Researcher: The surface this nanobody covers lies on yeast diphthamide biosynthesis protein 3, and takes in the target's N-terminal stretch and a nearby patch rich in proline and cysteine.

The target sequence is MVLYDEIDLEDMSFDSESNTFFYPCPCGDQFQVSVDKLMDDSADMHIAACPNCGLEVSVRFEPDYLYELTGRQPEAQSVPEEVYV

The starting nanobody is QVQLVESGGGLAQAGGSLRLSCAASGRISSDYDAAWFRQPPGKEREFVAAGRARTGRTYYADSVKGRFTISRDNAKNTVYLQMNSLKPEDTAVYYCAALEILDRGHRDYTTYWGQGTQVTVSS

Here is the predicted structure of the unmutated complex.
Amino acid sequence: MVLYDEIDLEDMSFDSESNTFFYPCPCGDQFQVSVDKLMDDSADMHIAACPNCGLEVSVRFEPDYLYELTGRQPEAQSVPEEVYV
Amino acid sequence: QVQLVESGGGLAQAGGSLRLSCAASGRISSDYDAAWFRQPPGKEREFVAAGRARTGRTYYADSVKGRFTISRDNAKNTVYLQMNSLKPEDTAVYYCAALEILDRGHRDYTTYWGQGTQVTVSS
């Protein structure tokens, strides 16, 4: 429950193998948050947590940045028939 | 090489105060992030307080909020933990840590640790 800071997603390091963003924690480990968690709209804010000490940061991001990085297409949300039969 | 040296620990009575110091020797940038952790007897190390150099903001574990204050004297390269209203539960070895981020992408960073200083609070 300790919020260390608010950071921009663009300042985090991305690991494509785990689909996870990282940011250094003062305890020597890293705050981390997965792409799947960032795409989950269930929370008021997106949290990256350090697994070692329990510190947390809130993460700001533009959805378009995340879509560009992951390759997911916003227009894929469209109903298929608007692909205009 | 950077070394962190804690001092100021010792015996205190419940309700008393202690001030811990963490002096950094060697070359470390003045914008390092500082933190205090503690390890109570027979327990895992836990977070106590942190100061974010970039923003000047401070952060505290719920168990110490309102009683402990982290501060910094950049001219002395020293971080402090003022501990007021001490409780027996505050008995622990206290460690300071310094996080130095070496590039803007935050992929190159180093964390330094002090050796620890014992704080014992009797009832």

What kind of evidence are we discussing?

Modeller: All structures and binding effects here are computed predictions, not experimental measurements.

Researcher: What does D33R do in the binder's CDR1?

Modeller: It scores far below the starting design. D33 hydrogen-bonds to target Y4, whereas the arginine version cannot be placed reliably. A long, positive side chain is probably a poor substitute for a short hydrogen-bond acceptor.

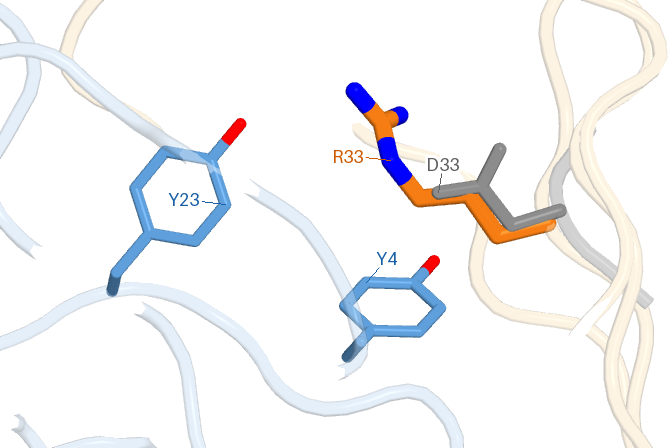
D33R is laid onto the earlier pose near target Y4 and Y23, with the old side chain gray, the new one orange and target residues blue. Dashes in these pictures mark polar contacts in a single prediction; a bond that most other predictions lack is treated as absent in the text.

Researcher: And Y109I, in CDR3?

Modeller: That design is predicted to bind far worse than the start. The tyrosine rests against target P24 and Q30, and with isoleucine the binding arrangement becomes uncertain. Flat rings often stack well on proline, which a branched side chain may be unable to imitate.

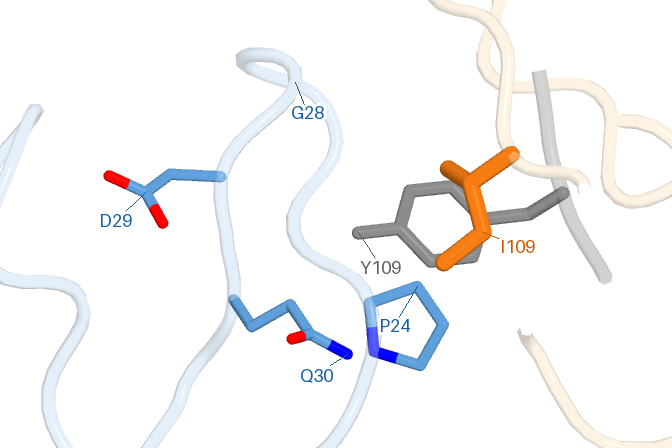
Y109I is shown with target P24, G28, D29 and Q30.

Researcher: How about Y109H?

Modeller: It is predicted to be harmless, about level with the start, which remains the running best. Histidine loses the contact with target Q30 but keeps P24. Taken with isoleucine, this suggests that a ring against the proline matters more than reaching the glutamine.

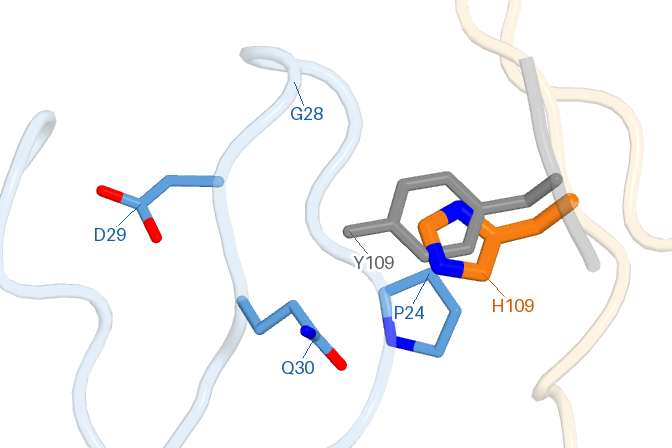
Y109H appears beside target P24 and Q30.

Researcher: What happens with A97L+L99W in CDR3?

Modeller: The pair is predicted to diminish binding greatly. In the start, A97 only grazes target P26, while L99 lies against P24 and P26. Enlarging both leaves no dependable pose, perhaps through crowding around the prolines, though neither edit can be blamed separately.

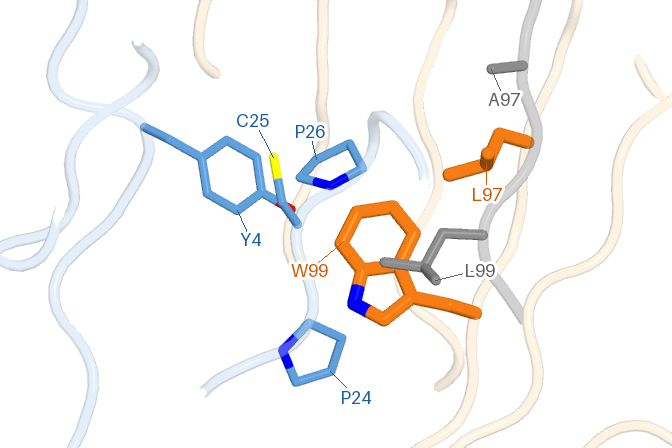
A97L+L99W is shown with target Y4, P24, C25 and P26.

Researcher: What about T111I, further along CDR3?

Modeller: It scores below the start. T111 sits against target G28, and the isoleucine design has no trustworthy placement. Glycine leaves its backbone accessible, so a small side chain with a hydroxyl may suit this spot better than a larger hydrocarbon.

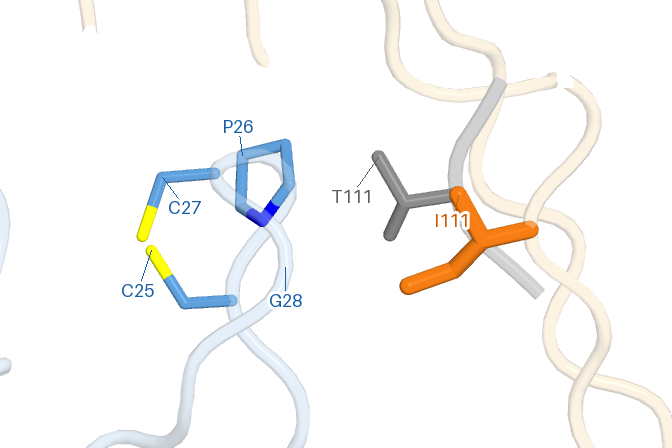
T111I is drawn alongside target C25, P26, C27 and G28.

Researcher: Back in CDR1, how does D33W fare?

Modeller: It is predicted to be very harmful. The aspartate's hydrogen bond to target Y4 gives way to a complex too uncertain to interpret. Tryptophan cannot accept a hydrogen bond as a carboxylate does, and it may also be too bulky.

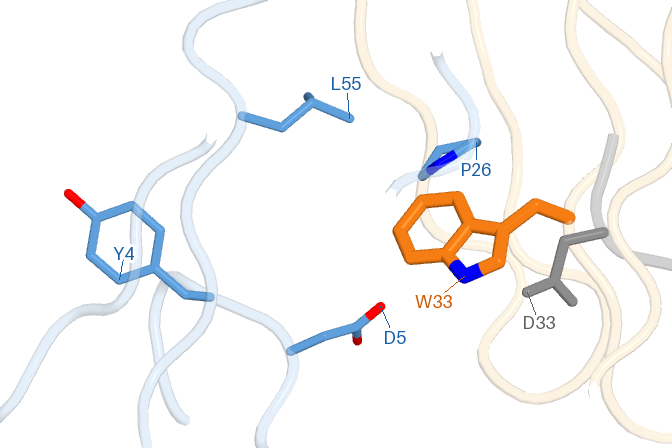
D33W is shown among target Y4, D5, P26 and L55.

Researcher: And D33S?

Modeller: This also scores far below the start, with no reliable pose to show a bond to target Y4. Serine is small and polar, so bulk cannot explain all three substitutions. The position seems to need aspartate's particular reach, charge or hydrogen bonding.

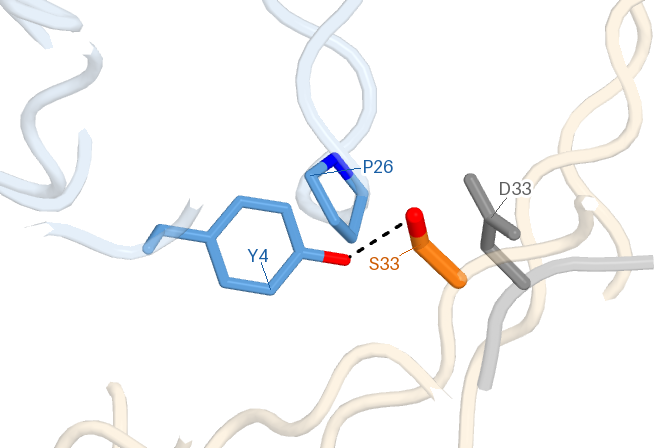
D33S appears with target Y4 and P26.

Researcher: What comes of I28L+G105N, in CDR1 and CDR3?

Modeller: It is predicted to bind better and becomes the running best, so both edits carry forward. Binder position 28 has no lasting target contact before or after. G105 made a backbone hydrogen bond to target S13, which N105 merely brushes, while binder T111 gains a hydrogen bond to the backbone of target G28. CDR3 may settle differently, but the credit cannot be assigned to either edit.

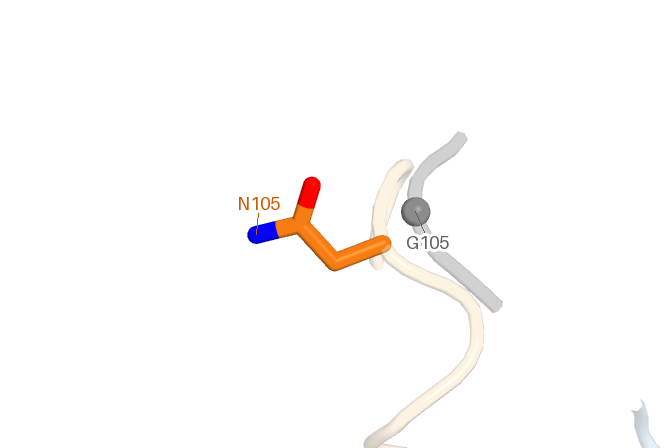
G105N is shown with no target residue near enough to draw.

Researcher: On that design, what does L99Y+Y109T do?

Modeller: It scores far below the running best. These CDR3 residues both touched target P24, with L99 also reaching P26 and Y109 reaching Q30, and the new pair yields no convincing pose. Added bulk at 99, the missing ring at 109, or both could be responsible.

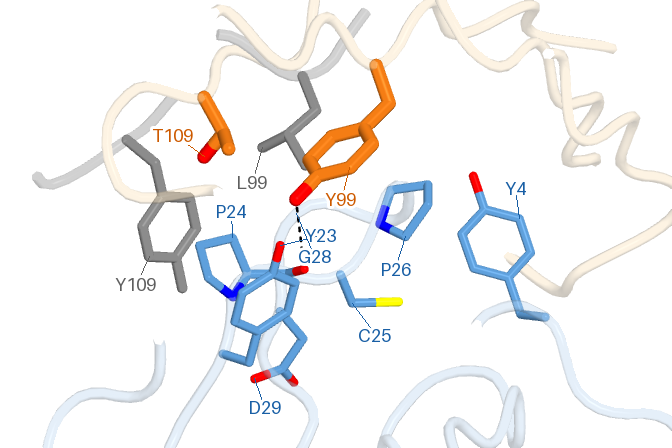
L99Y+Y109T is drawn with target residues including Y23, P24, P26 and G28.

Researcher: How does H106M in CDR3 compare?

Modeller: Predicted binding is essentially unchanged, and the running best keeps histidine. H106 hydrogen-bonds to the backbone of target D11 and leans on Y23 and P24. Methionine gives up the bond but preserves that packing, which suggests that covering these rings is the main job here.

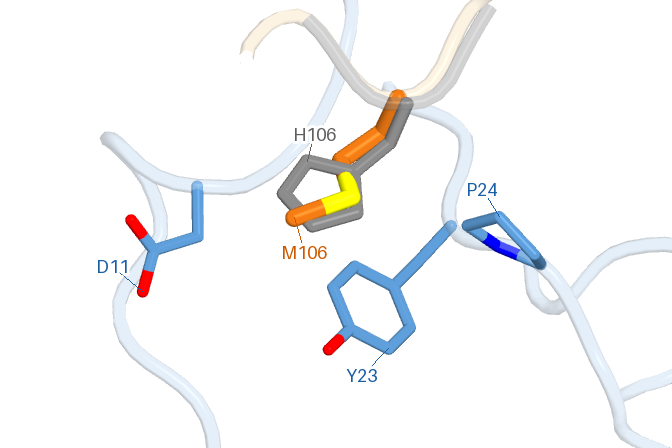
H106M is shown beside target D11, Y23 and P24.

Researcher: And L99Q+T111S, in the same loop?

Modeller: Together they are predicted to diminish binding sharply. L99 covered target P24 and P26, while T111 touched C27 and G28 and hydrogen-bonded to the G28 backbone. The edited binder cannot be positioned with confidence. Glutamine brings a polar amide to a nonpolar patch and serine lacks threonine's methyl group, so either might weaken the packing.

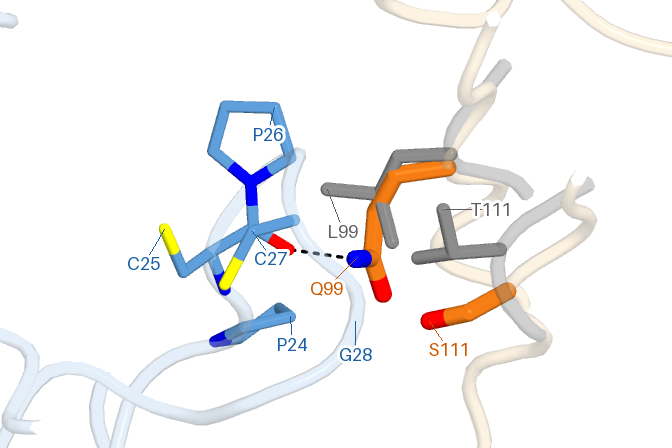
L99Q+T111S appears along the target stretch from P24 to G28.

Researcher: What is the outcome of D31N+Y109F?

Modeller: It scores above the running best and replaces it, with both edits kept. Position 31 in CDR1 makes no persistent target contact as either residue. F109 retains tyrosine's contacts with target P24 and Q30, so the hydroxyl looks dispensable. Binder T111 also gains a hydrogen bond to the backbone of target P26, which may contribute, though the two edits' effects cannot be separated.

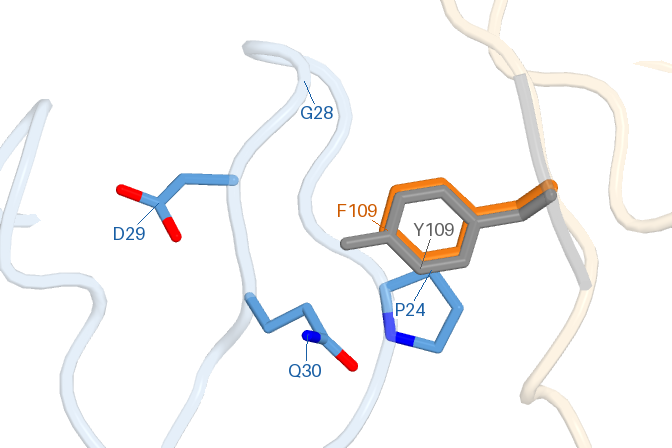
Y109F is shown with target P24, G28, D29 and Q30.

Researcher: Turning to CDR2, what about R52I?

Modeller: That design is predicted to bind worse. R52 forms a salt bridge with target D5 and a hydrogen bond with Y23. Isoleucine still touches target Y4 and D5 but supplies neither polar interaction, and binder Y59 also loses its hydrogen bonds to D5 and the Y4 backbone. Packing alone appears to be a poor trade beside this acidic residue.

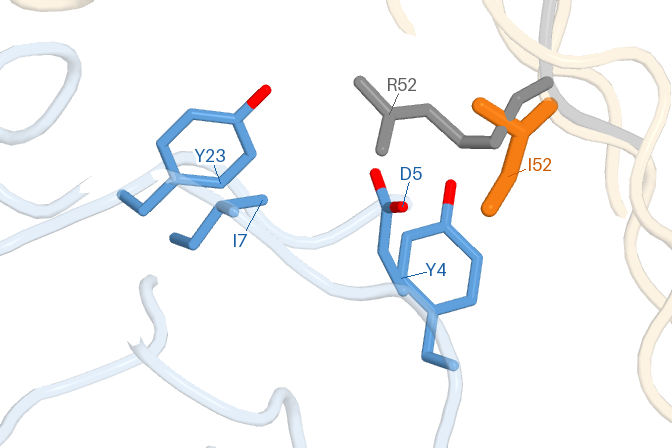
R52I is drawn with target Y4, D5, I7 and Y23.

Researcher: How does A35E in CDR1 do?

Modeller: It is predicted to be strongly harmful. Alanine touches target P26, and glutamate reaches C27 as well. Elsewhere, binder D33 picks up target P26 and binder Y59 picks up target V2, but Y59 lets go of target D5 and binder H106 stops packing against target D11. The likely cost is a larger, charged group pushed against a nonpolar patch, disturbing the surrounding interface.

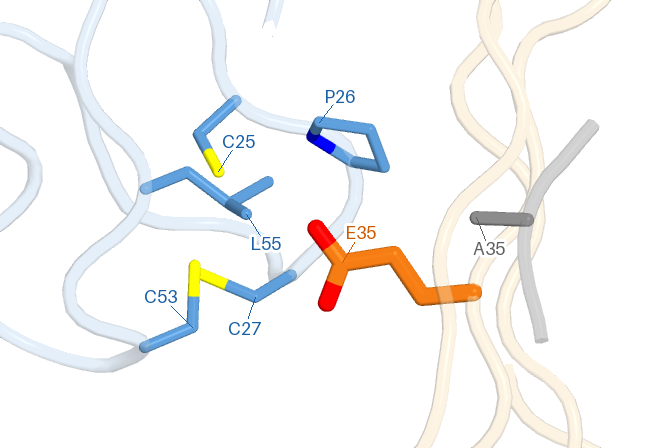
A35E is shown among target C25, P26, C27, C53 and L55.

Researcher: What does L102R do in CDR3?

Modeller: It is predicted to boost binding and joins the running best. Neither leucine nor arginine stays in contact with the target, so the contacts do not explain the gain. The target is acidic overall, which makes longer-range attraction one possibility.

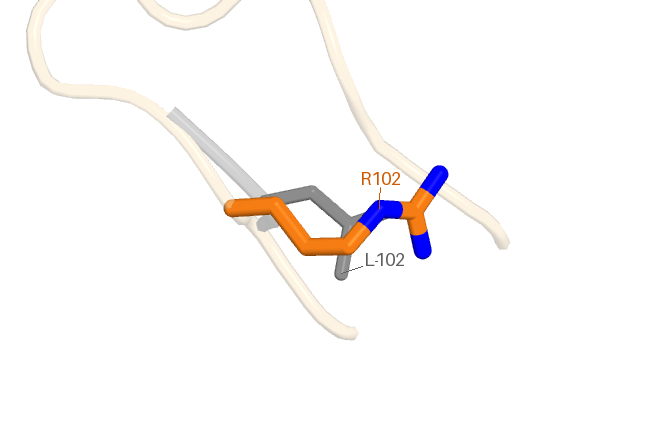
L102R appears without target residues, as none is close enough to draw.

Researcher: And Y59V, in CDR2?

Modeller: The edit is predicted to be helpful and is kept. Y59 lay across target L3, Y4 and D5 and hydrogen-bonded to D5, whereas valine touches only Y4. However, binder R57 now forms a salt bridge with target D5 and a hydrogen bond to the Y4 backbone. The smaller side chain may give that arginine room to approach.

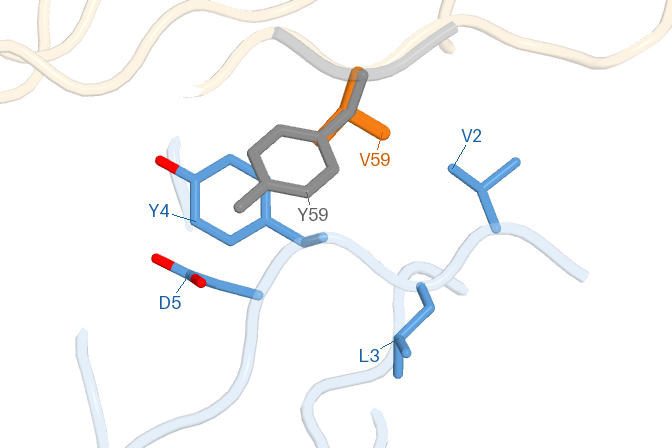
Y59V is shown beside target V2, L3, Y4 and D5.

Researcher: Which design is best overall?

Modeller: The one carrying I28L+D31N+Y59V+L102R+G105N+Y109F. It scores far above the start, and its interface is predicted with confidence.

Its sequence is QVQLVESGGGLAQAGGSLRLSCAASGRLSSNYDAAWFRQPPGKEREFVAAGRARTGRTVYADSVKGRFTISRDNAKNTVYLQMNSLKPEDTAVYYCAALEIRDRNHRDFTTYWGQGTQVTVSS

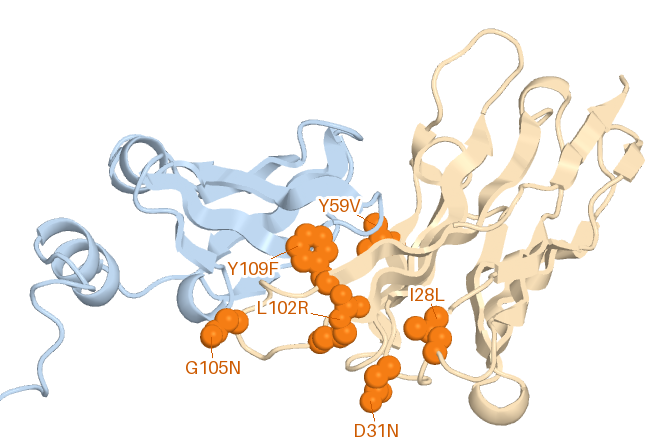
The final complex is shown with the target pale blue, the binder pale orange and the side chains that differ from the start as orange spheres.

Researcher: So what does this target want from a binder?

Modeller: The predictions favor a close, mostly nonpolar fit over target P24, P26 and C27. On the binder, that means a small A35, aliphatic L99 and I101, and a ring at 109, with framework F37 and W113 against target C27. Binder T111 combines packing with hydrogen bonds to the target backbone, and position 106 can cover target Y23 and P24 with either histidine or methionine.

Around target Y4 and D5, they favor polar partners: aspartate at binder position 33, and arginines at 52 and 57 to pair with D5, with a compact valine at 59. Binder A50 and F47 add packing against target Y4 and V2, respectively.

They argue against replacing D33, removing the polar end of R52, putting glutamate at 35, or using isoleucine at 109 or 111. Bulkier or more polar residues at 99 also look risky, although that evidence comes only from paired edits.